# Reshaping a minibinder for a cupin protein

We start with a 65-residue minibinder: two helices and a connecting loop, set against a cupin domain-containing protein from Micrococcales. The helices lie mainly along the target's C-terminal stretch, while the loop reaches onto its strands.

Here is the target: MRQSTTNGPIDYRNDGEWGPAYLLRTDSLDLGVVRLRPGDLVDNHYHEHCDESFVVLEGECTLWTDMSRRSTMRQGEVYSCAPGERHCVVNESDADCRFVFIKSPPSPGDTIPDAWLPPRAADAG

And here is our starting binder: MTYDPPPFEDDEELAYYRRKAESLRSYLADGTGWQPNWDYSEADARRYARDLIALYEAAKAKREQ

In silico complex, binder last:
Amino acid sequence: MRQSTTNGPIDYRNDGEWGPAYLLRTDSLDLGVVRLRPGDLVDNHYHEHCDESFVVLEGECTLWTDMSRRSTMRQGEVYSCAPGERHCVVNESDADCRFVFIKSPPSPGDTIPDAWLPPRAADAG
Amino acid sequence: MTYDPPPFEDDEELAYYRRKAESLRSYLADGTGWQPNWDYSEADARRYARDLIALYEAAKAKREQ
Repeated sequence: MRQSTTNGPIDYRNDGEWGPAYLLRTDSLDLGVVRLRPGDLVDNHYHEHCDESFVVLEGECTLWTDMSRRSTMRQGEVYSCAPGERHCVVNESDADCRFVFIKSPPSPGDTIPDAWLPPRAADAG
Repeated sequence: MTYDPPPFEDDEELAYYRRKAESLRSYLADGTGWQPNWDYSEADARRYARDLIALYEAAKAKREQ
């Protein structure tokens, strides 16, 4: 059995303040948490060989899929992106958003960027 | 890269992407500013940064017309 937490101090990638932090890495999955401050963005990308799933812990954020579909991910909601499905997450709210991400199976080198400028118009949602 | 971006819709969107492009240029110049996802190879990170800057310039040019 392994234990970790999303509720303690977390050393997020960007100066400890925001972005991803891996919490569990096993042979079957990678699991972590992302903090996005208002305006922060996870750049558009996809995976060839894994699903990436999201569970919102607090706040809300915008999920763009396949550079076209816009969804608002809210606390307690669960989303999943299949292999090949582009996704981009942006915090368009005025408060922090935190969500768990799960990549299964782990696939080293399987995060492939796909440059895109998500719309950031006011009142996007 | 075959995506042709639309023009920026307003000055707030332009300002956000101007700052991002400046940060990406810093990354390309000396590894400061924007940092790639931990899972990117160096080659993919640099390609992504160049591509996003190009998209920013294209969208900016369309708005200024």

On helix 1, Glu13, Tyr16 and Tyr17 gather around target Arg120. In the loop, Trp38 rests against target Arg13 and Tyr22. On helix 2, Tyr48 hydrogen-bonds to target Asp43, while Leu52 and Leu55 cover target Ala115, Trp116 and Leu117.

Every structure and every effect on binding here is computed, not measured. Each design is built on the best so far, the incumbent, and compared with it.

## 1. E13W and D51Y

Basically, E13W with D51Y pushes predicted binding sharply downward. Binder Glu13 had hydrogen-bonded to the backbone of target Arg120, while binder Asp51 only grazed target Ala115. Losing that bond may matter, but this design has no reliable placement, and we can't separate the swaps.

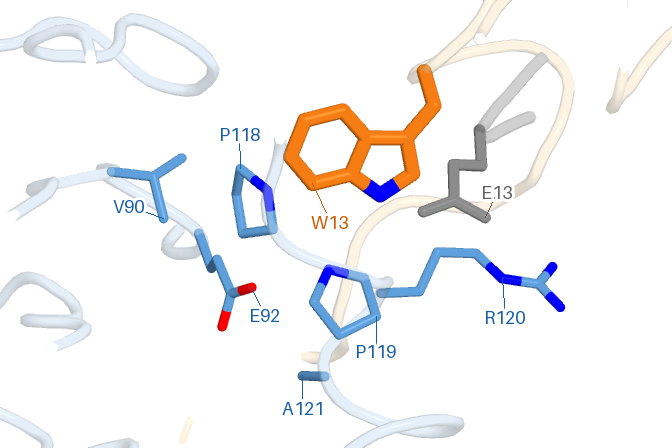
E13W near target Pro118, Pro119 and Arg120, with the old side chain gray, the new one orange and target residues blue. Only one of the repeated predictions is pictured each time, with dashes for its possible hydrogen bonds; only those that persist from model to model count as bonds in the text.

## 2. Y17I

Predicted affinity after Y17I stands below the incumbent's. The tyrosine had lain against target Leu117, Pro118 and Arg120, hydrogen-bonding to the proline's backbone. Isoleucine has neither the reach nor the hydroxyl, a plausible explanation, though its own contacts are uncertain.

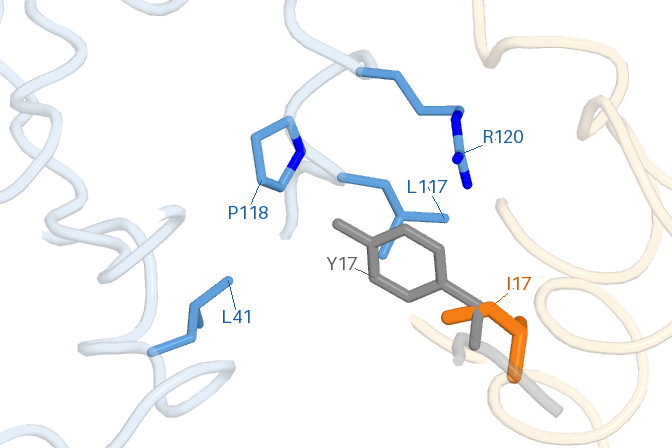
Y17I beside target Leu117, Pro118 and Arg120.

## 3. Y16K, Y17E and W34D

With Y16K, Y17E and W34D, the binder's modelled affinity falls. Both tyrosines' packing against target Arg120 disappears. Binder position 34 gives up a hydrogen bond to target Asp43 and brings a negative charge near target Asp15. Lost packing and repulsion could both contribute.

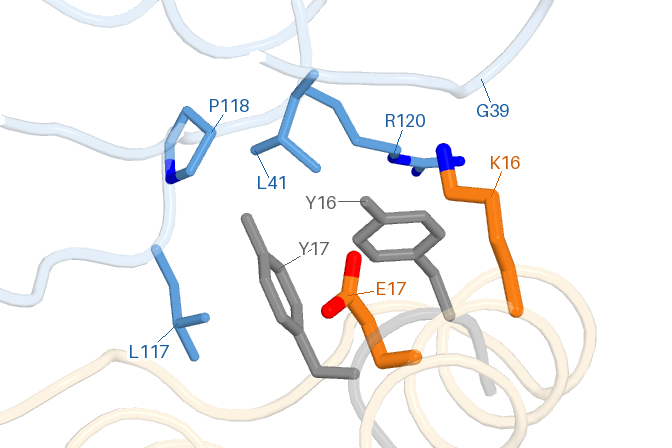
Y17E and Y16K near target Leu41, Leu117 and Arg120.

## 4. A58L

The computed binding call for A58L is essentially no change. Neither alanine nor leucine keeps in touch with the target from this spot on helix 2, so the extra bulk seems to have nothing to cover. We keep the alanine.

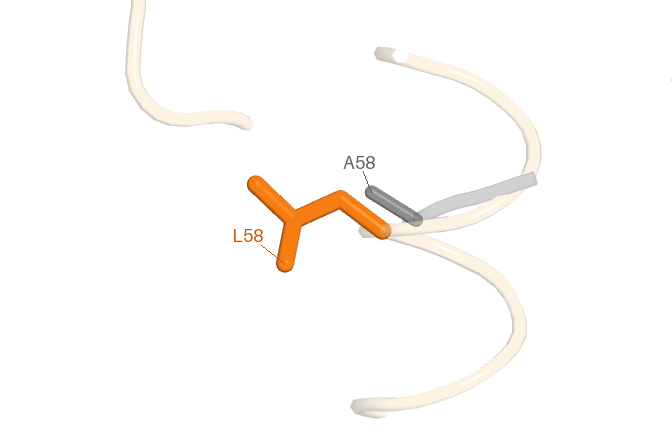
A58L, with no target residue near enough to show.

## 5. Y16K and N37S

Under Y16K and N37S, the interface is expected to become weaker. We remove a ring that rested on target Arg120 and shorten a loop residue that brushed target Arg13 and Thr111. Where the binder now sits is unclear, so the cause stays open.

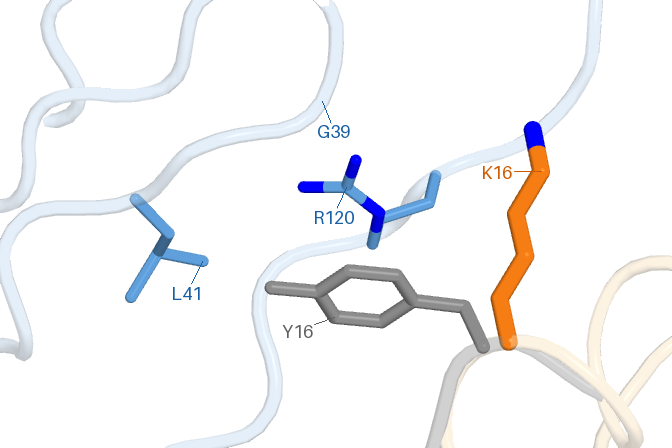
Y16K, overlaid on the earlier design's pose, near target Gly39, Leu41 and Arg120.

## 6. S23A and S41P

Looking at S23A and S41P, the predicted binding verdict is neutral. Neither position, in helix 1 and the loop respectively, holds the target before or after. Elsewhere, binder Gln35 gains hydrogen bonding while binder Trp34 and Asp39 lose some, perhaps an even trade. The incumbent stays.

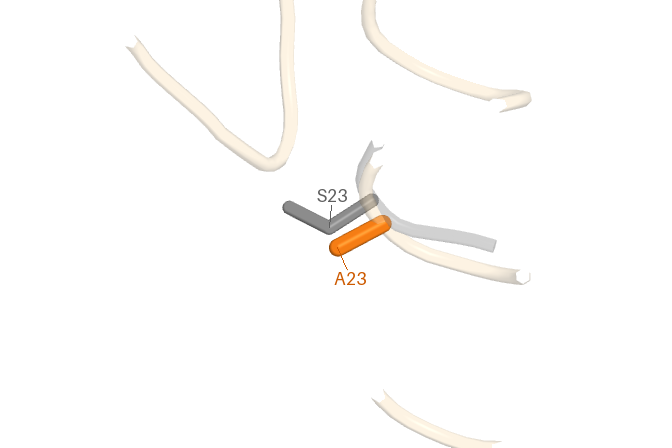
S23A, with no target residue within drawing range.

## 7. T2L, L14Q and N37Q

Together, T2L, L14Q and N37Q push predicted binding upward. Binder positions 2 and 14 stay off the interface. But where the binder's Asn37 hardly reached the target, Gln37 hydrogen-bonds to the backbones of target Leu41 and Asp43, and through its own backbone to target Arg13.

Glutamine's extra methylene plausibly brings its amide within reach, though no design isolates that swap. All three go into our new incumbent.

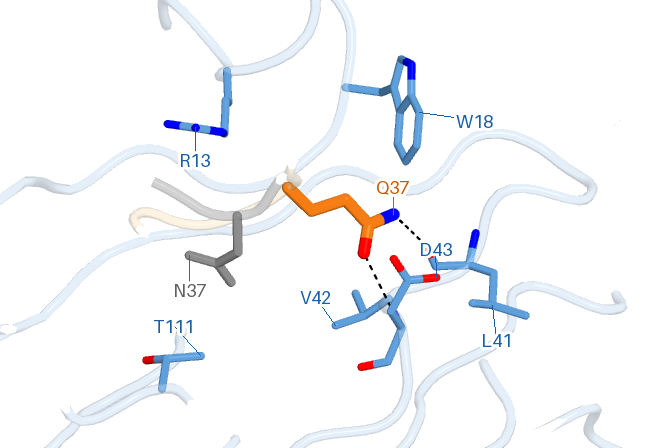
N37Q among target Arg13, Leu41, Val42 and Asp43.

## 8. R47I and Y56W

After R47I and Y56W, computed affinity stands below the incumbent's. On helix 2, Arg47 had hydrogen-bonded to the backbone of target Pro113, which isoleucine's side chain cannot do. Either ring at binder position 56 merely skims target Leu117, so the lost bond is the likelier cause.

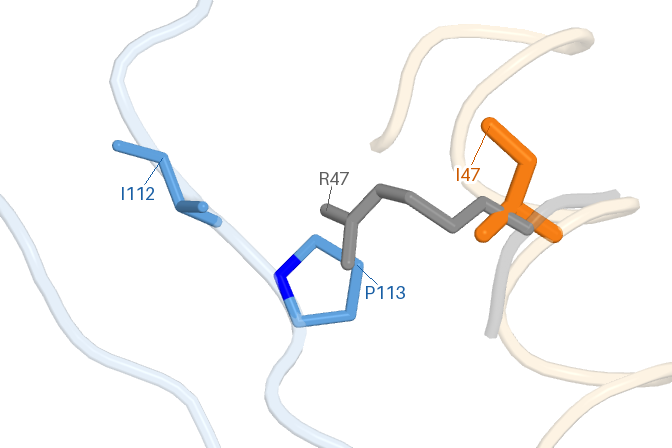
R47I beside target Ile112 and Pro113.

## 9. Y48F

With Y48F, predicted affinity rises. We delete just a hydroxyl, and its hydrogen bond to target Asp43 goes, while the ring still lies against target Asp43, Pro113 and Ala115.

Why would that help? Burying a polar group means stripping away its water, and this bond may not repay the cost. We carry the phenylalanine forward.

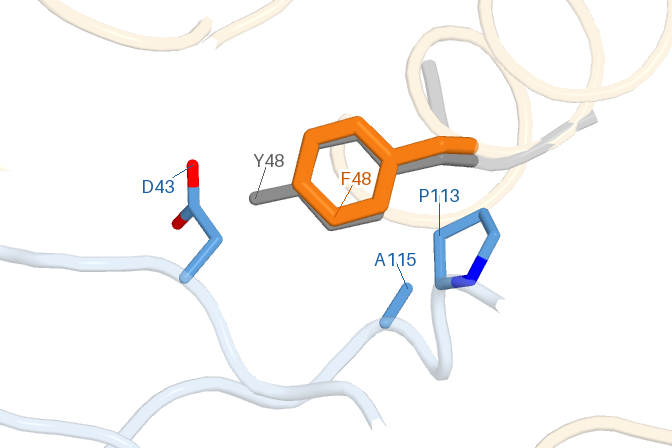
Y48F beside target Asp43, Pro113 and Ala115.

## 10. Q37K

The modelled binding call for Q37K is a loss. Lysine keeps the backbone bond to target Arg13, but abandons target Leu41 and Asp43 for Asn14 and Trp18. Next door, binder Trp38 loses its packing against target Tyr22 and Phe101. Apparently an amide, able to both donate and accept hydrogen bonds, suits this site better than a positive charge.

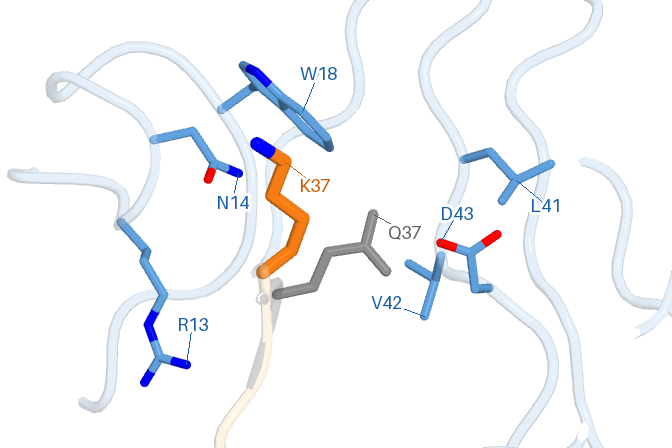
Q37K among target Asn14, Trp18, Leu41 and Asp43.

## 11. Y16T, K20N and L52F

Under Y16T, K20N and L52F, the interface is predicted to become much weaker. The threonine still touches target Arg120, but the asparagine loses lysine's salt bridge to target Asp43. The phenylalanine keeps target Leu117 while letting go of Ala115 and Trp116. The salt bridge is a reasonable suspect, but it isn't tested alone.

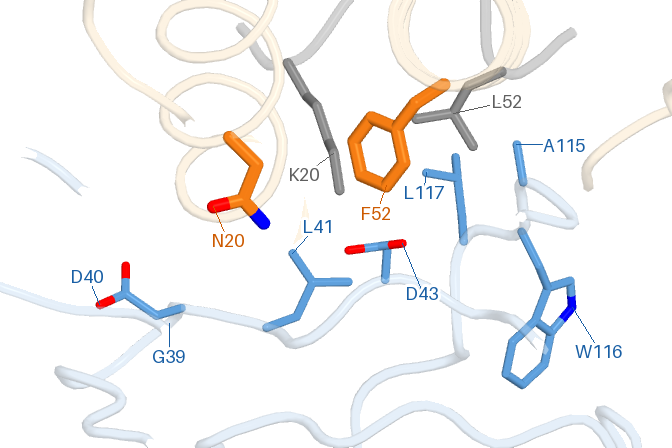
L52F and K20N near target Leu41, Asp43 and Leu117.

## 12. L55I

For L55I, the computed binding verdict is unfavorable. This helix 2 position still meets target Ala115 and Leu117, but no longer Trp116. Isoleucine matches leucine in size and branches closer to the backbone, so shape seems to matter here.

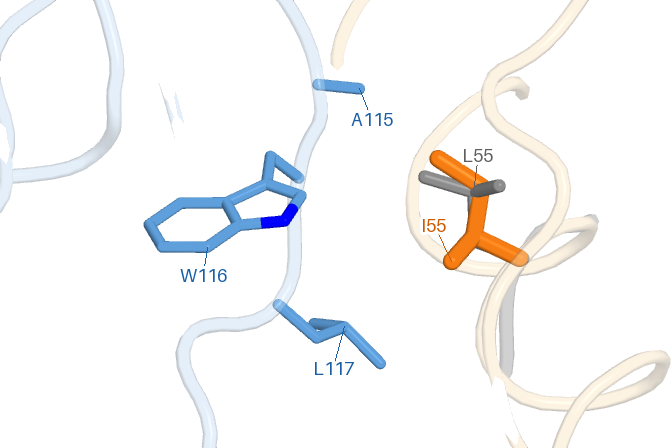
L55I beside target Ala115, Trp116 and Leu117.

## 13. L55W

Basically, L55W drives predicted binding far downward. Of leucine's partners, tryptophan keeps only target Leu117. Farther away, binder Phe8 comes off that same residue, and binder Glu13 loses its bond to target Arg120. The large ring probably disturbs how the binder sits.

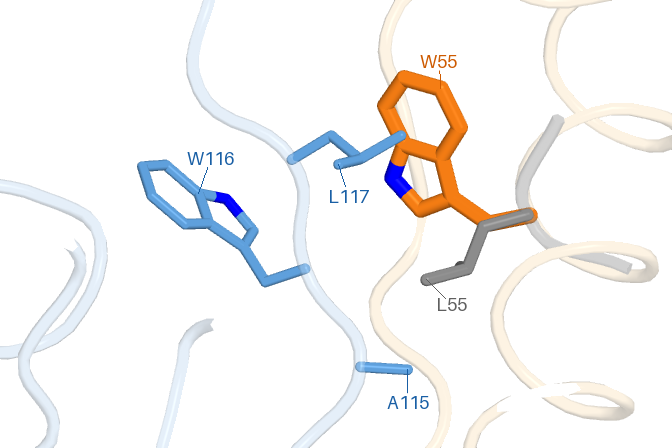
L55W near target Ala115, Trp116 and Leu117.

## 14. L55K

Modelled affinity after L55K stands far below the incumbent's. Lysine finds a hydrogen bond to the backbone of target Ala115, but surrenders leucine's packing across target Ala115, Trp116 and Leu117. On such a nonpolar patch, that looks like a poor exchange.

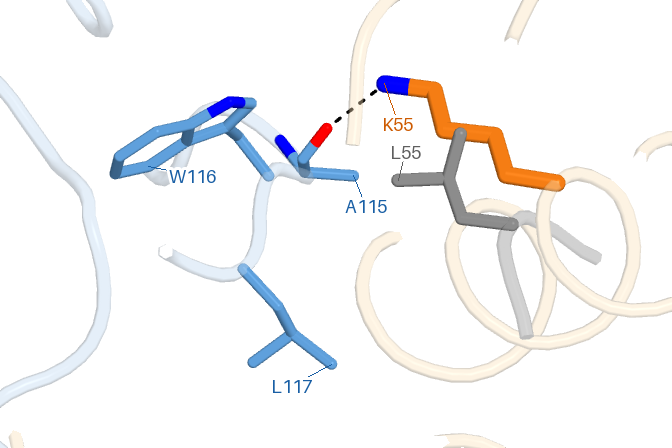
L55K alongside target Ala115, Trp116 and Leu117.

## 15. E13V and Q37K

With E13V and Q37K, expected affinity falls steeply. We replace side chains that bonded to the target backbone, at Arg120 and at Leu41 and Asp43 respectively. There is no trustworthy new arrangement to inspect, but Q37K alone cost less, suggesting that valine adds to the damage.

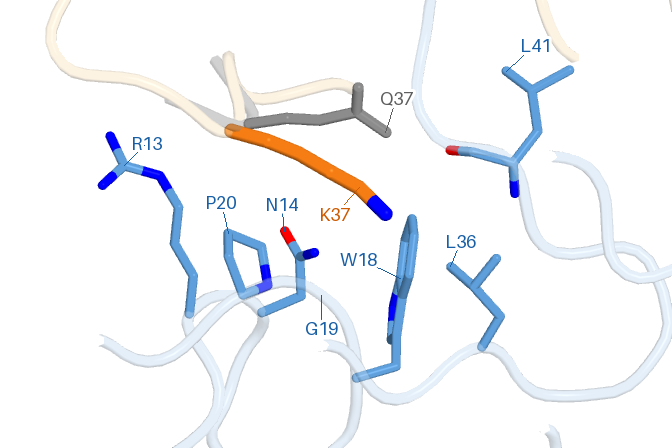
Q37K, overlaid on the earlier design's pose, near target Arg13, Trp18 and Leu41.

## 16. D44N, F48S and L55H

The predicted binding call for D44N, F48S and L55H, all on helix 2, is a loss. The asparagine preserves packing against target Pro113, but the small serine loses target Asp43 and Ala115. The histidine bonds to target Ala115's backbone and misses Trp116. Thinner packing may be responsible, along with binder Gln37 losing its bonds to the backbones of target Leu41 and Asp43.

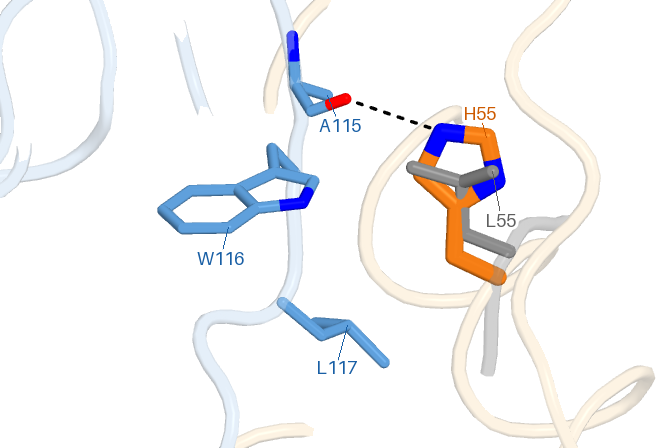
L55H beside target Ala115, Trp116 and Leu117.

## 17. Y16F and L52F

Under Y16F and L52F, the interface is expected to become stronger. Binder Phe16 keeps target Arg120 and adds Leu41, a natural partner for a nonpolar ring. Binder Gln35 also gains a bond to target Arg13's backbone. Meanwhile, binder Phe52 narrows its contacts to target Leu117, and binder Leu55 loses target Trp116.

We can't divide the credit, but L52F is evidently tolerable in this company, despite design 11. Both swaps join the incumbent.

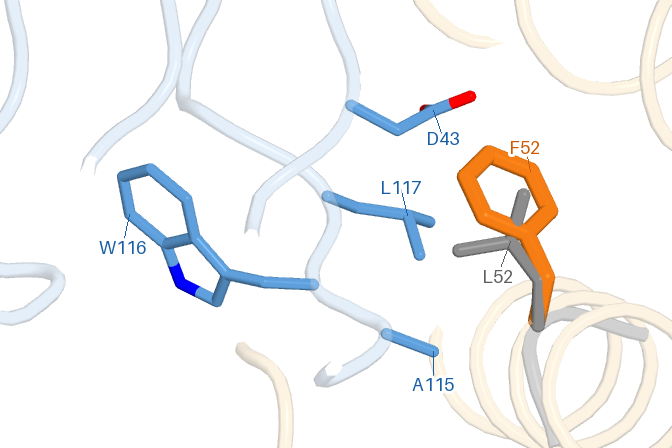
L52F near target Asp43, Ala115, Trp116 and Leu117.

## 18. F16R and W38S

Looking at F16R and W38S, the computed binding verdict is strongly unfavorable. The tryptophan had nestled among target Pro20, Tyr22, Val42, His45, Phe101 and Thr111, and serine reaches only the last. The arginine loses phenylalanine's hold on target Leu41 and Arg120. Emptying the tryptophan's pocket is probably costly, though either swap could hurt.

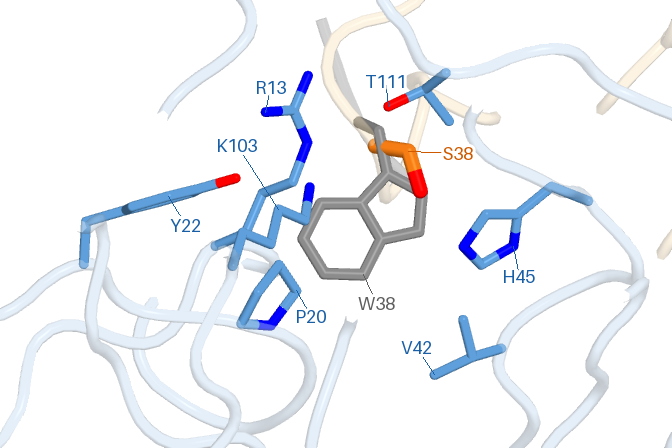
W38S among target Pro20, Tyr22, Val42, His45 and Thr111.

## 19. Q37E, F48Y and F52Y

Together, Q37E, F48Y and F52Y push predicted binding sharply downward. The glutamate loses the bond to target Leu41's backbone and sets its charge beside target Asp43, where repulsion is likely. Binder Tyr48 restores the hydrogen bond we did better without in design 9. Binder Tyr52 adds contact with target Ala115, but its own effect is unknown.

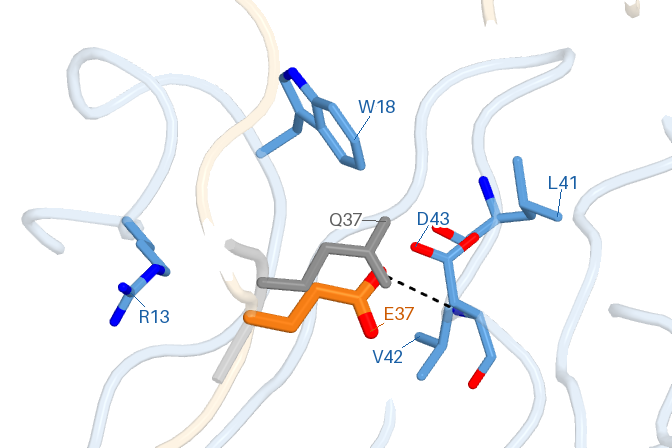
Q37E among target Arg13, Leu41, Val42 and Asp43.

## What this target wants

Our best overall is design 17, carrying T2L, L14Q, Y16F, N37Q, Y48F and L52F. Its interface is confidently modelled, and its predicted binding is far better than at the start.

Here is its sequence: MLYDPPPFEDDEEQAFYRRKAESLRSYLADGTGWQPQWDYSEADARRFARDFIALYEAAKAKREQ

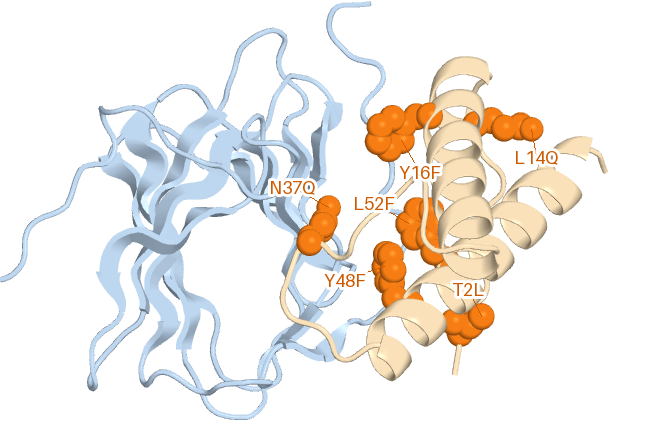
The whole final complex, with the target pale blue, the binder pale orange and side chains that differ from the start as orange spheres.

In the binder's loop, the predictions favor a neutral amide, Gln37, bonding to target Leu41 and Asp43, and a large aromatic, Trp38, filling the neighboring pocket. On helix 2, they favor nonpolar packing: phenylalanine over tyrosine at 48, and leucine at 55. On helix 1, they favor Tyr17 against target Leu117 and Arg120. They also lean toward binder Glu13, Phe16, Lys20 and Phe52, although that evidence, as for Trp38, comes from combined swaps.

And what do the predictions tell us to avoid in the binder? Either charge at 37, replacing the interface's aromatic rings with small or charged side chains, and extra bulk, charge or branching near the backbone at 55.